# A minibinder against a LysM domain-containing protein

The target is a LysM domain-containing protein, or possibly one domain of it. Its site combines exposed aromatic side chains, acidic loops and a stretch of backbone that can pair with a binder strand.

Target sequence: MGNYIVADGDNLWSISGQGSVYGNPYQWPLIFKNNSSKIKDADLIYPGQTFDIPKASDAEIAAAVEHAKTRGAWVIGEVEASDLNYLAQ

Starting minibinder, 93 residues: QLKILKKNEISFDISVDGKEYGVKLERIVFEDDSALVFTLTDKDKGGGTRTNIFKPEEADEFYKAIGMTEEEVFSKEFAEKLKEKVAEFLKNQ

Predicted starting complex, target first:
């Protein structure tokens, strides 16, 4: 696993999309799940946080991408029920 | 790696009640999908970045809430309206 230090203006989507990370922004739930003790709201992260970037099986990648594409996160400040279900898997 | 076919972006800073924020709106088109990504950064020390990622149908509702159409997205007029709406949102926090 690699480490990523959150920069000003970063979000999980943009981090996941970097070629040095996954090259695919839809894989952001992998980062969320692996760092769930530090990330209480998938929509809110802070500069200076350090995230472990997990290596994932094809099945884990598929689940993460499916979650990213079916998730609703319209209400600011609320934890999405689908995020809780995804984390339990 | 997921290939981006088209990307549009608006970004600006805004000051509301003495607090500084960065705002970014991106429309990203992939081969089989698209996303509208709204980012609000609290620029004060220790502030975080909040992001909303809208699927195509949710993006249509976002445009309607600003009073614009998809054809008008990322114009100068759109940027001005977006800035007004974000300022209103931040003042009502």
């Amino acid at each position: 696993m690699g480490n990523y230090i959150v920069a000003d203006g970063d979000n999980l989507w943009s981090i996941s999309g970097q070629g040095s990370v996954y090259g695919n922004p839809y894989q952001w739930p992998l980062i969320f799940k692996n760092n769930s003790s530090k990330i209480k709201d998938a929509d809110l992260i802070y500069p200076g946080q350090t995230f472990d970037i997990p290596k994932a099986s094809d099945a884990e990648i598929a689940a993460a991408v499916e979650h990213a594409k079916t998730r609703g996160a319209w209400v600011i400040g609320e934890v999405e029920a689908s995020d809780l279900n995804y984390l339990a898997q | 790696q997921l290939k981006i076919l088209k990307k549009n972006e608006i970004s600006f800073d805004i000051s509301v009640d003495g607090k500084e924020y960065g705002v970014k709106l991106e429309r990203i088109v992939f081969e089989d999908d698209s996303a509208l990504v709204f980012t609000l950064t609290d620029k004060d020390k220790g502030g975080g970045t909040r992001t909303n990622i809208f699927k195509p149908e949710e993006a249509d509702e976002f445009y309607k809430a600003i009073g614009m159409t998809e054809e008008e997205v990322f114009s100068k007029e759109f940027a001005e309206k977006l800035k007004e709406k974000v300022a209103e949102f931040l003042k009502n926090q």

All structures and effects on binding are computed, reflecting how a structure prediction model judges the interface, and none is measured.

At the start, the binder's fourth strand makes backbone hydrogen bonds with target Asp43 and Ile45, and its Arg50 forms a salt bridge with target Asp41. Several binder side chains gather around target Trp13.

## The fourth strand and its surroundings

Step 1 changes binder threonine 51 to phenylalanine and threonine 69 to serine. Predicted affinity rises. Thr51 hydrogen-bonds to target Asn11. Phe51 gives up that bond but keeps its backbone bond to target Asp43 and lies against target Asn11, Leu12, Trp13, Trp28 and Asp43. Ser69, in a loop, only grazes target Ile76. Burying a ring beside the tryptophans is a plausible explanation, though the substitutions are not tested separately. Both enter the working design.

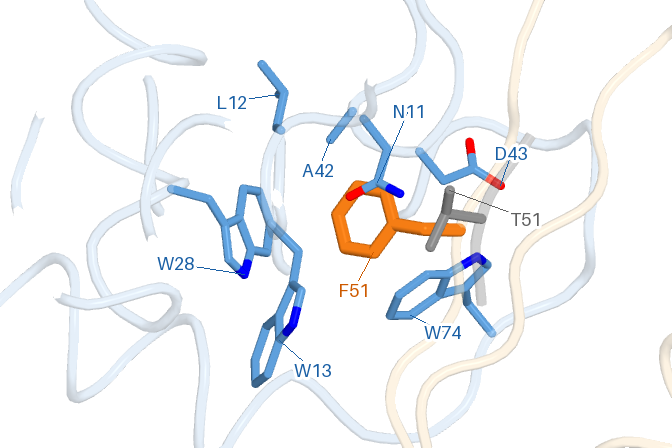
Threonine 51 (gray) to phenylalanine (orange), with target residues including Asn11, Trp13 and Trp28 (blue). The close-ups each come from a single predicted structure, whose polar contacts are dashed; the text follows the consensus of the predictions, so the two can differ.

Step 2 takes phenylalanine 51 to tyrosine and phenylalanine 74 to isoleucine, and is predicted to impair binding severely. Tyr51 keeps the backbone bond but leaves target Trp13 and Trp28 for Ala42 and Trp74, while binder Ile74 loses most of its predecessor's contact with target Ile76. The added hydroxyl may fit poorly beside the tryptophans, but either change could be responsible. Neither is kept.

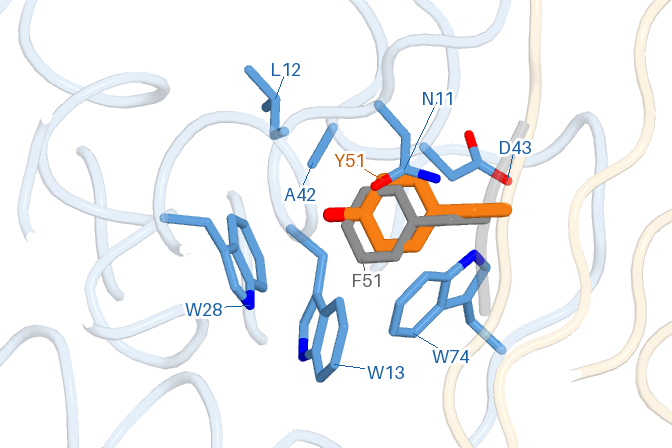
Phenylalanine 51 to tyrosine, with target Trp13, Trp28, Ala42 and Trp74.

In step 3, asparagine 52 to lysine and isoleucine 53 to threonine are together expected to help. Asn52 rests on target Trp74, whereas Lys52 forms salt bridges with target Asp43 and Glu80, despite the like charge of target Arg71 nearby. Binder position 53 touches target Trp13 before and after. Charge pairing may contribute, though its share is not isolated. Both substitutions are carried forward.

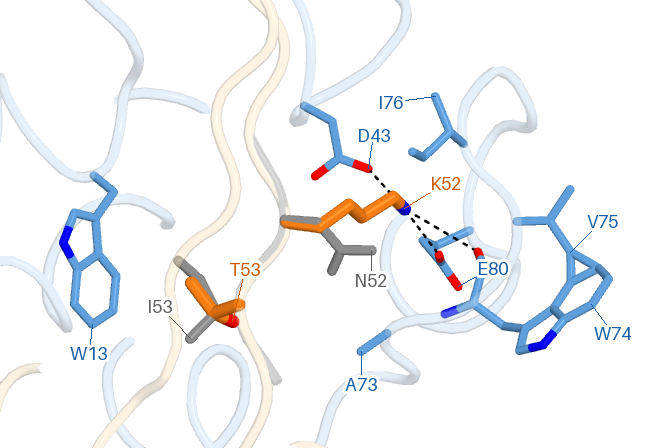
Asparagine 52 to lysine and isoleucine 53 to threonine, with target Trp13, Asp43 and Glu80.

Step 4 combines glycine 48 to tryptophan with phenylalanine 51 to histidine. The predicted effect is strongly negative. The binder cannot be placed reliably, so there are no new contacts to interpret. Bulk in the loop before the strand, or a more polar ring beside target Trp13 and Trp28, could be the cause. The pair is dropped.

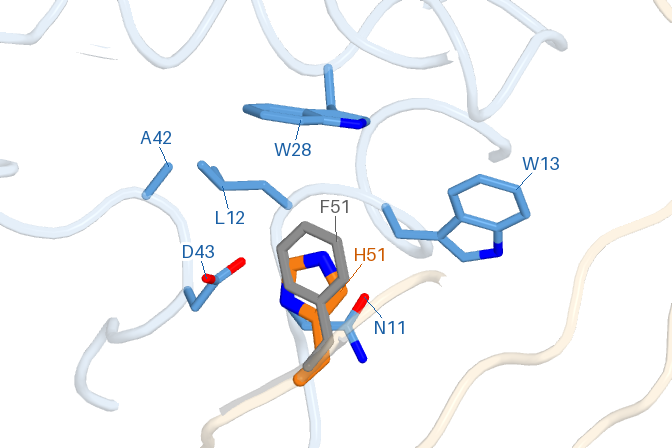
Phenylalanine 51 to histidine, with target Asn11, Trp13 and Trp28.

Step 5, glutamate 20 to lysine with glutamate 57 to serine, leaves predicted affinity about level. These positions, in the binder's second strand and a loop, make no lasting target contact in either form. The working design stays as it is.

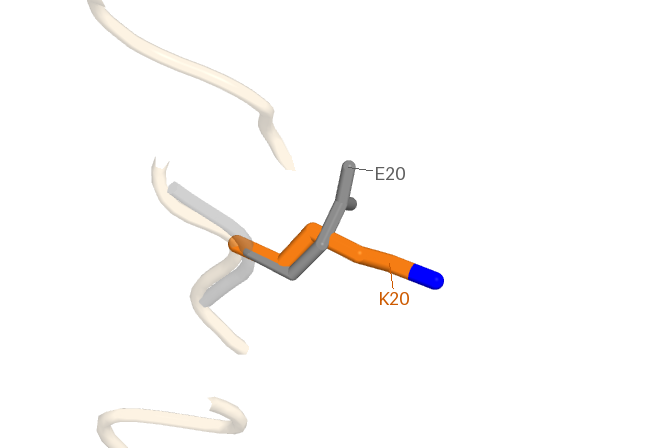
Glutamate 20 to lysine, with no target residue close enough to draw.

Step 6 changes lysine 52 to proline, which is predicted to destabilize the complex greatly. Pro52 leans on target Trp74, the salt bridges disappear, and neighboring binder Phe51 loses its backbone bond to target Asp43. Proline's constrained backbone probably distorts the strand pairing. Lysine stays.

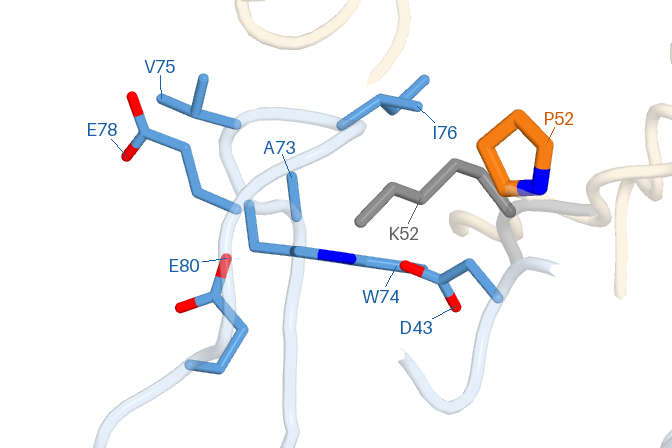
Lysine 52 to proline, with target Asp43, Trp74 and Glu80.

For step 7, lysine 52 to phenylalanine, the predicted effect is roughly neutral. The ring trades the salt bridges for packing against target Trp74 and Ile76, suggesting that nonpolar contact can stand in for charge pairing here. The working design retains lysine.

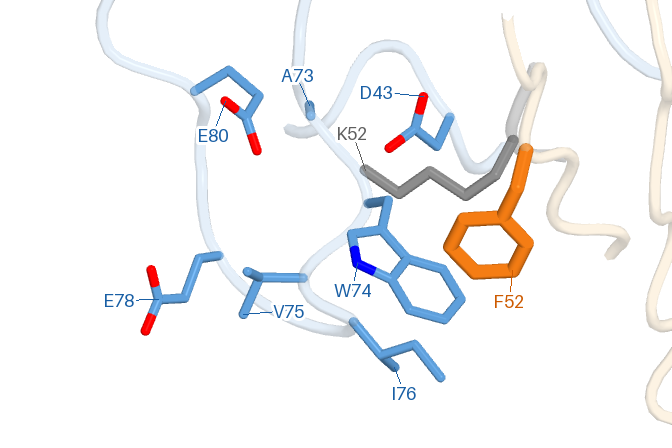
Lysine 52 to phenylalanine, with target Asp43, Trp74 and Ile76.

Step 8 pairs threonine 49 to glutamate with phenylalanine 54 to tyrosine. Predicted affinity falls sharply. Glu49 preserves threonine's contacts with target Gly9, Asp10 and Ile45 and adds a hydrogen bond to Asn11, while binder Tyr54 newly reaches target Trp74. These gains do not explain the outcome, although a carboxylate beside target Asp10 may be costly. Both substitutions are discarded.

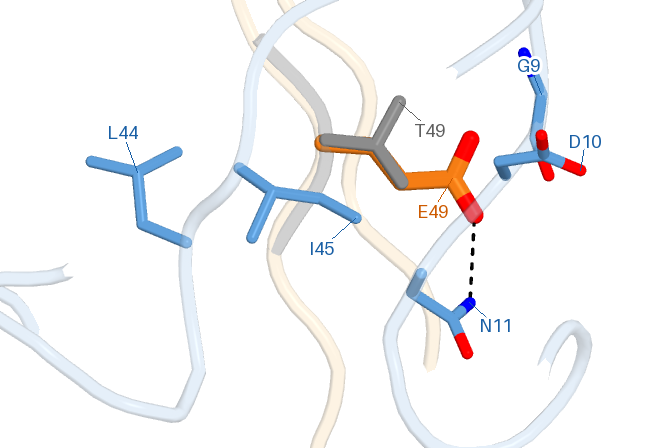
Threonine 49 to glutamate, with target Gly9, Asp10 and Asn11.

## The flanking helices and loops

Step 9 turns phenylalanine 89 to serine and is expected to make little difference. This position in the binder's second helix loses its contact with target Ile76, a contact that therefore seems dispensable. The change is not adopted.

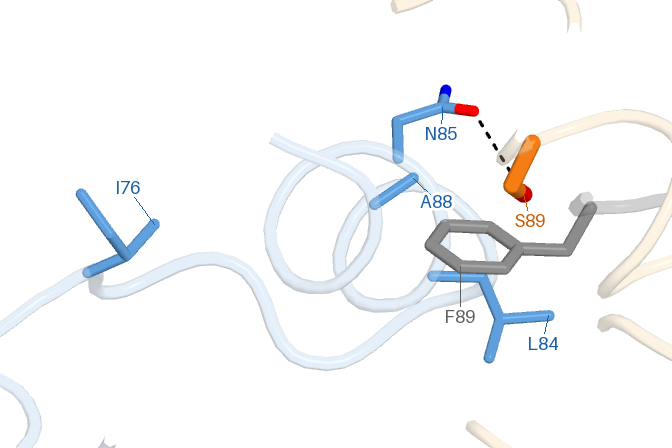
Phenylalanine 89 to serine, with target Ile76, Leu84 and Ala88.

Step 10, alanine 35 to proline, is predicted to stabilize the complex. Either residue at this loop position sits against target Trp13. Nearby, binder Asp33 exchanges a salt bridge with target Lys69 for a hydrogen bond and packing with target Tyr26. Binder Arg50 also gains contact with target Asp43, while binder Phe89 leaves target Ile76. Proline may stiffen the loop in a shape that suits the aromatic surface. It joins the working design.

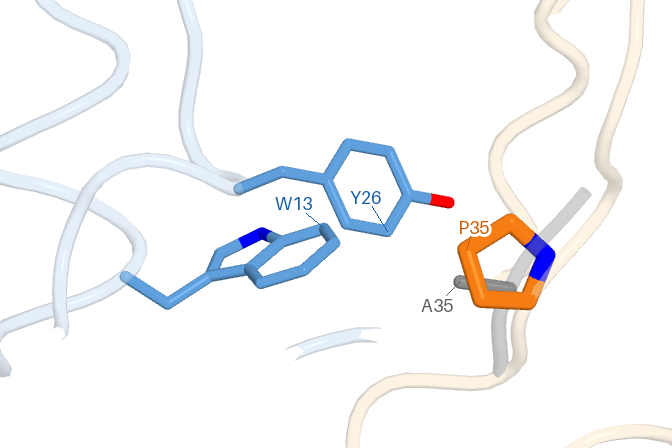
Alanine 35 to proline, with target Trp13 and Tyr26.

In step 11, lysine 52 to alanine comes with phenylalanine 62 to asparagine, and the predicted effect is negative. In the working design, Lys52 now supplements its salt bridges by touching target Ala73 and Ile76 and hydrogen-bonding to the backbone of target Val75. Ala52 reaches only target Trp74. In the binder's first helix, Asn62 lacks phenylalanine's packing against target Ile76 and just brushes Ala73. Either loss could matter, and neither substitution is retained.

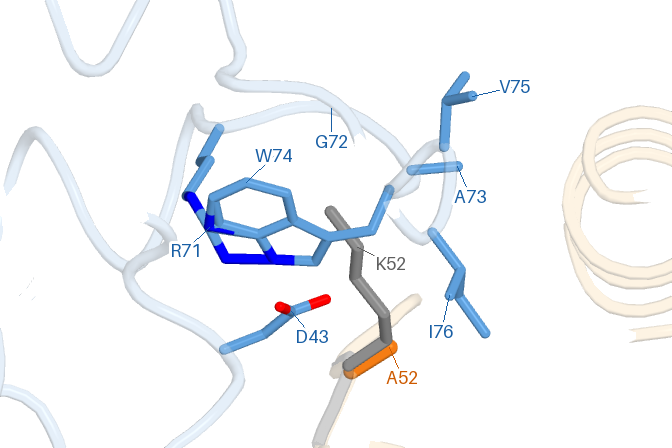
Lysine 52 to alanine, with target Asp43, Trp74 and Val75.

Step 12 changes glutamine 1 to histidine, with essentially no shift in predicted affinity. His1 keeps the contact with target Gly23 and adds Gly19, but extra contact at a chain end apparently counts for little. Glutamine remains.

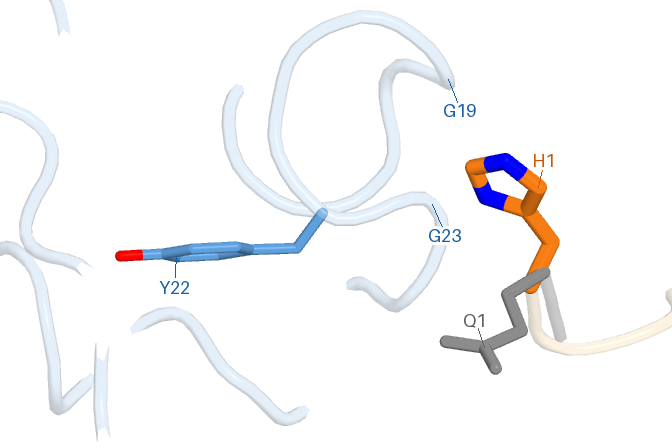
Glutamine 1 to histidine, with target Gly19, Tyr22 and Gly23.

Step 13, glycine 48 to methionine, is expected to hurt badly. Gly48 only skims the target loop from Leu44 to Pro47, whereas Met48 presses against target Leu44 and Tyr46. Some contacts form elsewhere, but the binder's first helix loses packing: Glu61 and Ala65 leave target Trp74, and Ala65 also leaves target Ile76. A large side chain here may shift the whole binder or disfavor a turn that glycine allows. Glycine is kept.

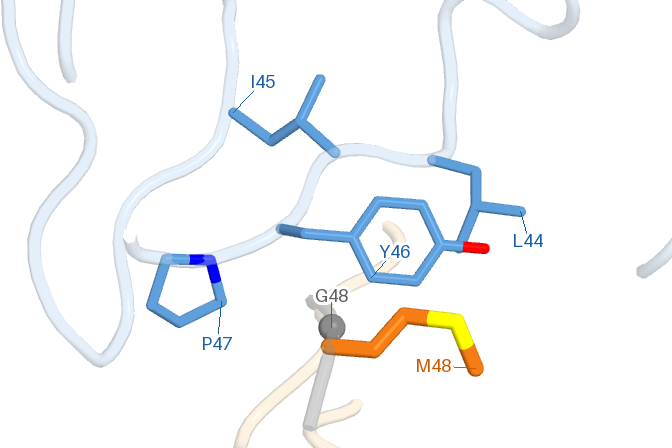
Glycine 48 to methionine, with target Leu44 and Tyr46.

With phenylalanine 74 to valine in step 14, predicted affinity falls. The shorter loop side chain no longer reaches target Ile76. Binder Lys52 also loses its bond to target Val75, and binder Glu61 and Ala65 come off target Trp74. The ring seems to help seat this whole target loop, and it stays in the working design.

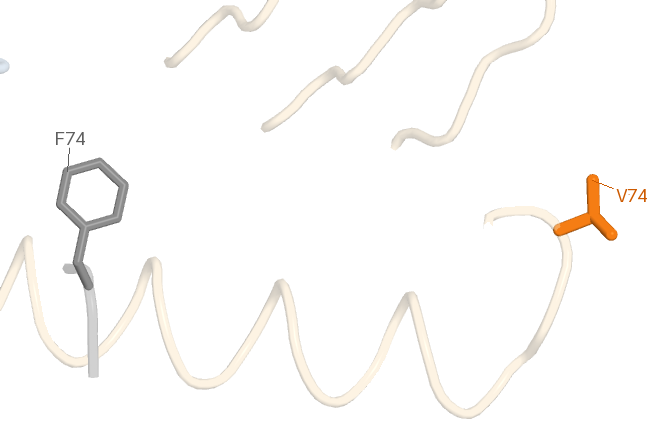
Phenylalanine 74 to valine, with the old binder overlaid on the new pose and no target residue close enough to draw.

## The strand and the loop leading into it

Step 15 takes lysine 52 to glycine and is predicted to impair binding. The salt bridges and the bond to target Val75 vanish, leaving faint contact with target Trp74, and binder Glu61 and Ala65 again lose their packing. Since phenylalanine is tolerated, the position appears to need a substantial side chain more than a charge. Glycine is not adopted.

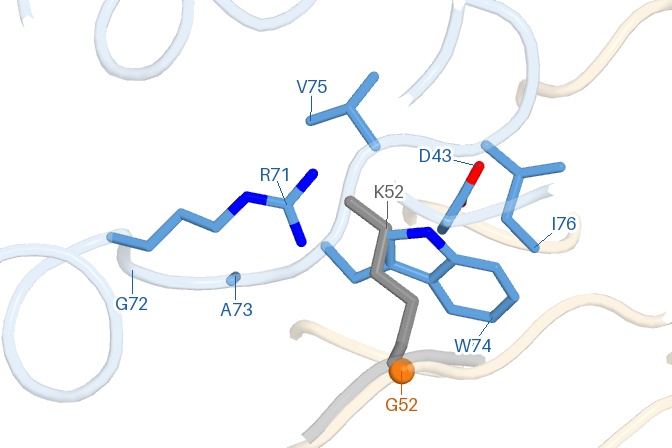
Lysine 52 to glycine, with target Asp43, Trp74 and Val75.

For step 16, phenylalanine 51 to proline, the predicted effect is large and negative. Pro51 still touches target Asn11 and Asp43 but misses Trp13 and Trp28. Lacking an amide hydrogen, it cannot donate a backbone hydrogen bond, and the pairing with target Asp43 is lost. Both losses probably contribute, and phenylalanine is retained.

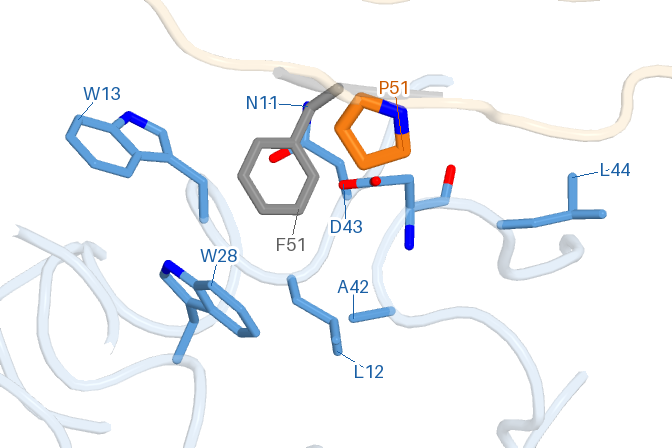
Phenylalanine 51 to proline, with target Trp13, Trp28 and Asp43.

Step 17 changes glycine 47 to aspartate, which is expected to hurt. Gly47 lightly touches target Tyr46 and Pro47. Asp47 settles against that proline but brings its negative charge near target Asp8, and binder Lys52 loses its salt bridge to target Asp43. Repulsion or reduced loop flexibility may be responsible. The substitution is set aside.

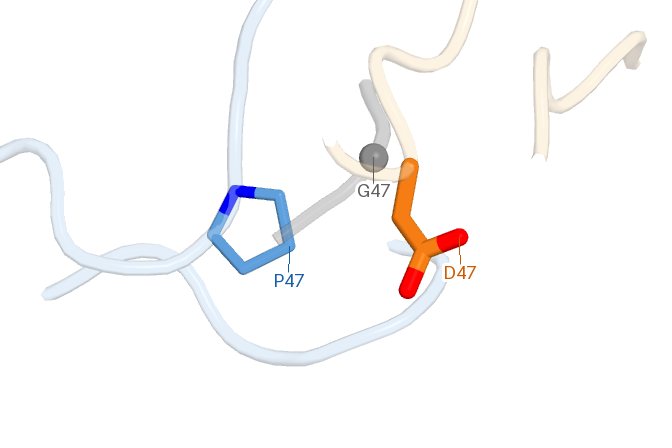
Glycine 47 to aspartate, with target Pro47.

## The whole interface

The best design is the working design from step 10. It carries Pro35, Phe51, Lys52, Thr53 and Ser69, its interface is modelled with confidence, and its predicted binding is far better than at the start.

Final sequence: QLKILKKNEISFDISVDGKEYGVKLERIVFEDDSPLVFTLTDKDKGGGTRFKTFKPEEADEFYKAIGMSEEEVFSKEFAEKLKEKVAEFLKNQ

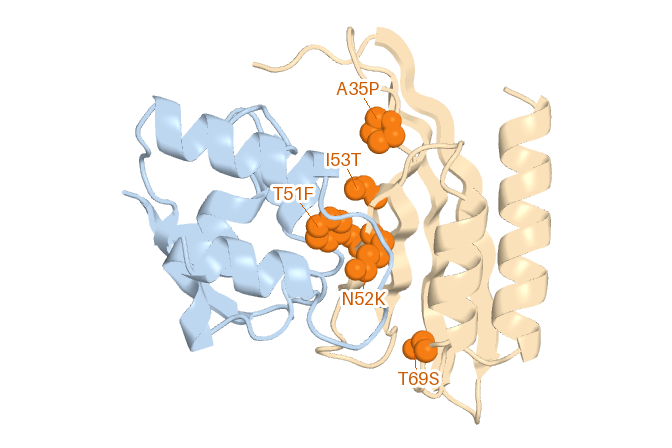
The final complex, with the target pale blue, the binder pale orange and side chains that differ from the start as orange spheres.

The predictions favor a binder strand whose positions 49 and 51 pair with the backbone of target Ile45 and Asp43, with Arg50 between them facing target Asp41. At binder position 51 they prefer phenylalanine, a nonpolar ring against target Trp13 and Trp28. Position 52 does best with a large side chain, either lysine reaching target Asp43 and Glu80 or phenylalanine covering target Trp74 and Ile76. Around the strand, they favor binder Pro35 against target Trp13, glycines at 47 and 48, and a nonpolar surface, including binder Phe74 and the first helix, around target Ile76.

They disfavor proline at binder positions 51 and 52, bulk at 48, aspartate at 47, and small side chains at 52 or 74. Tyrosine or histidine at 51 and glutamate at 49 also look risky, though each is seen only alongside another substitution.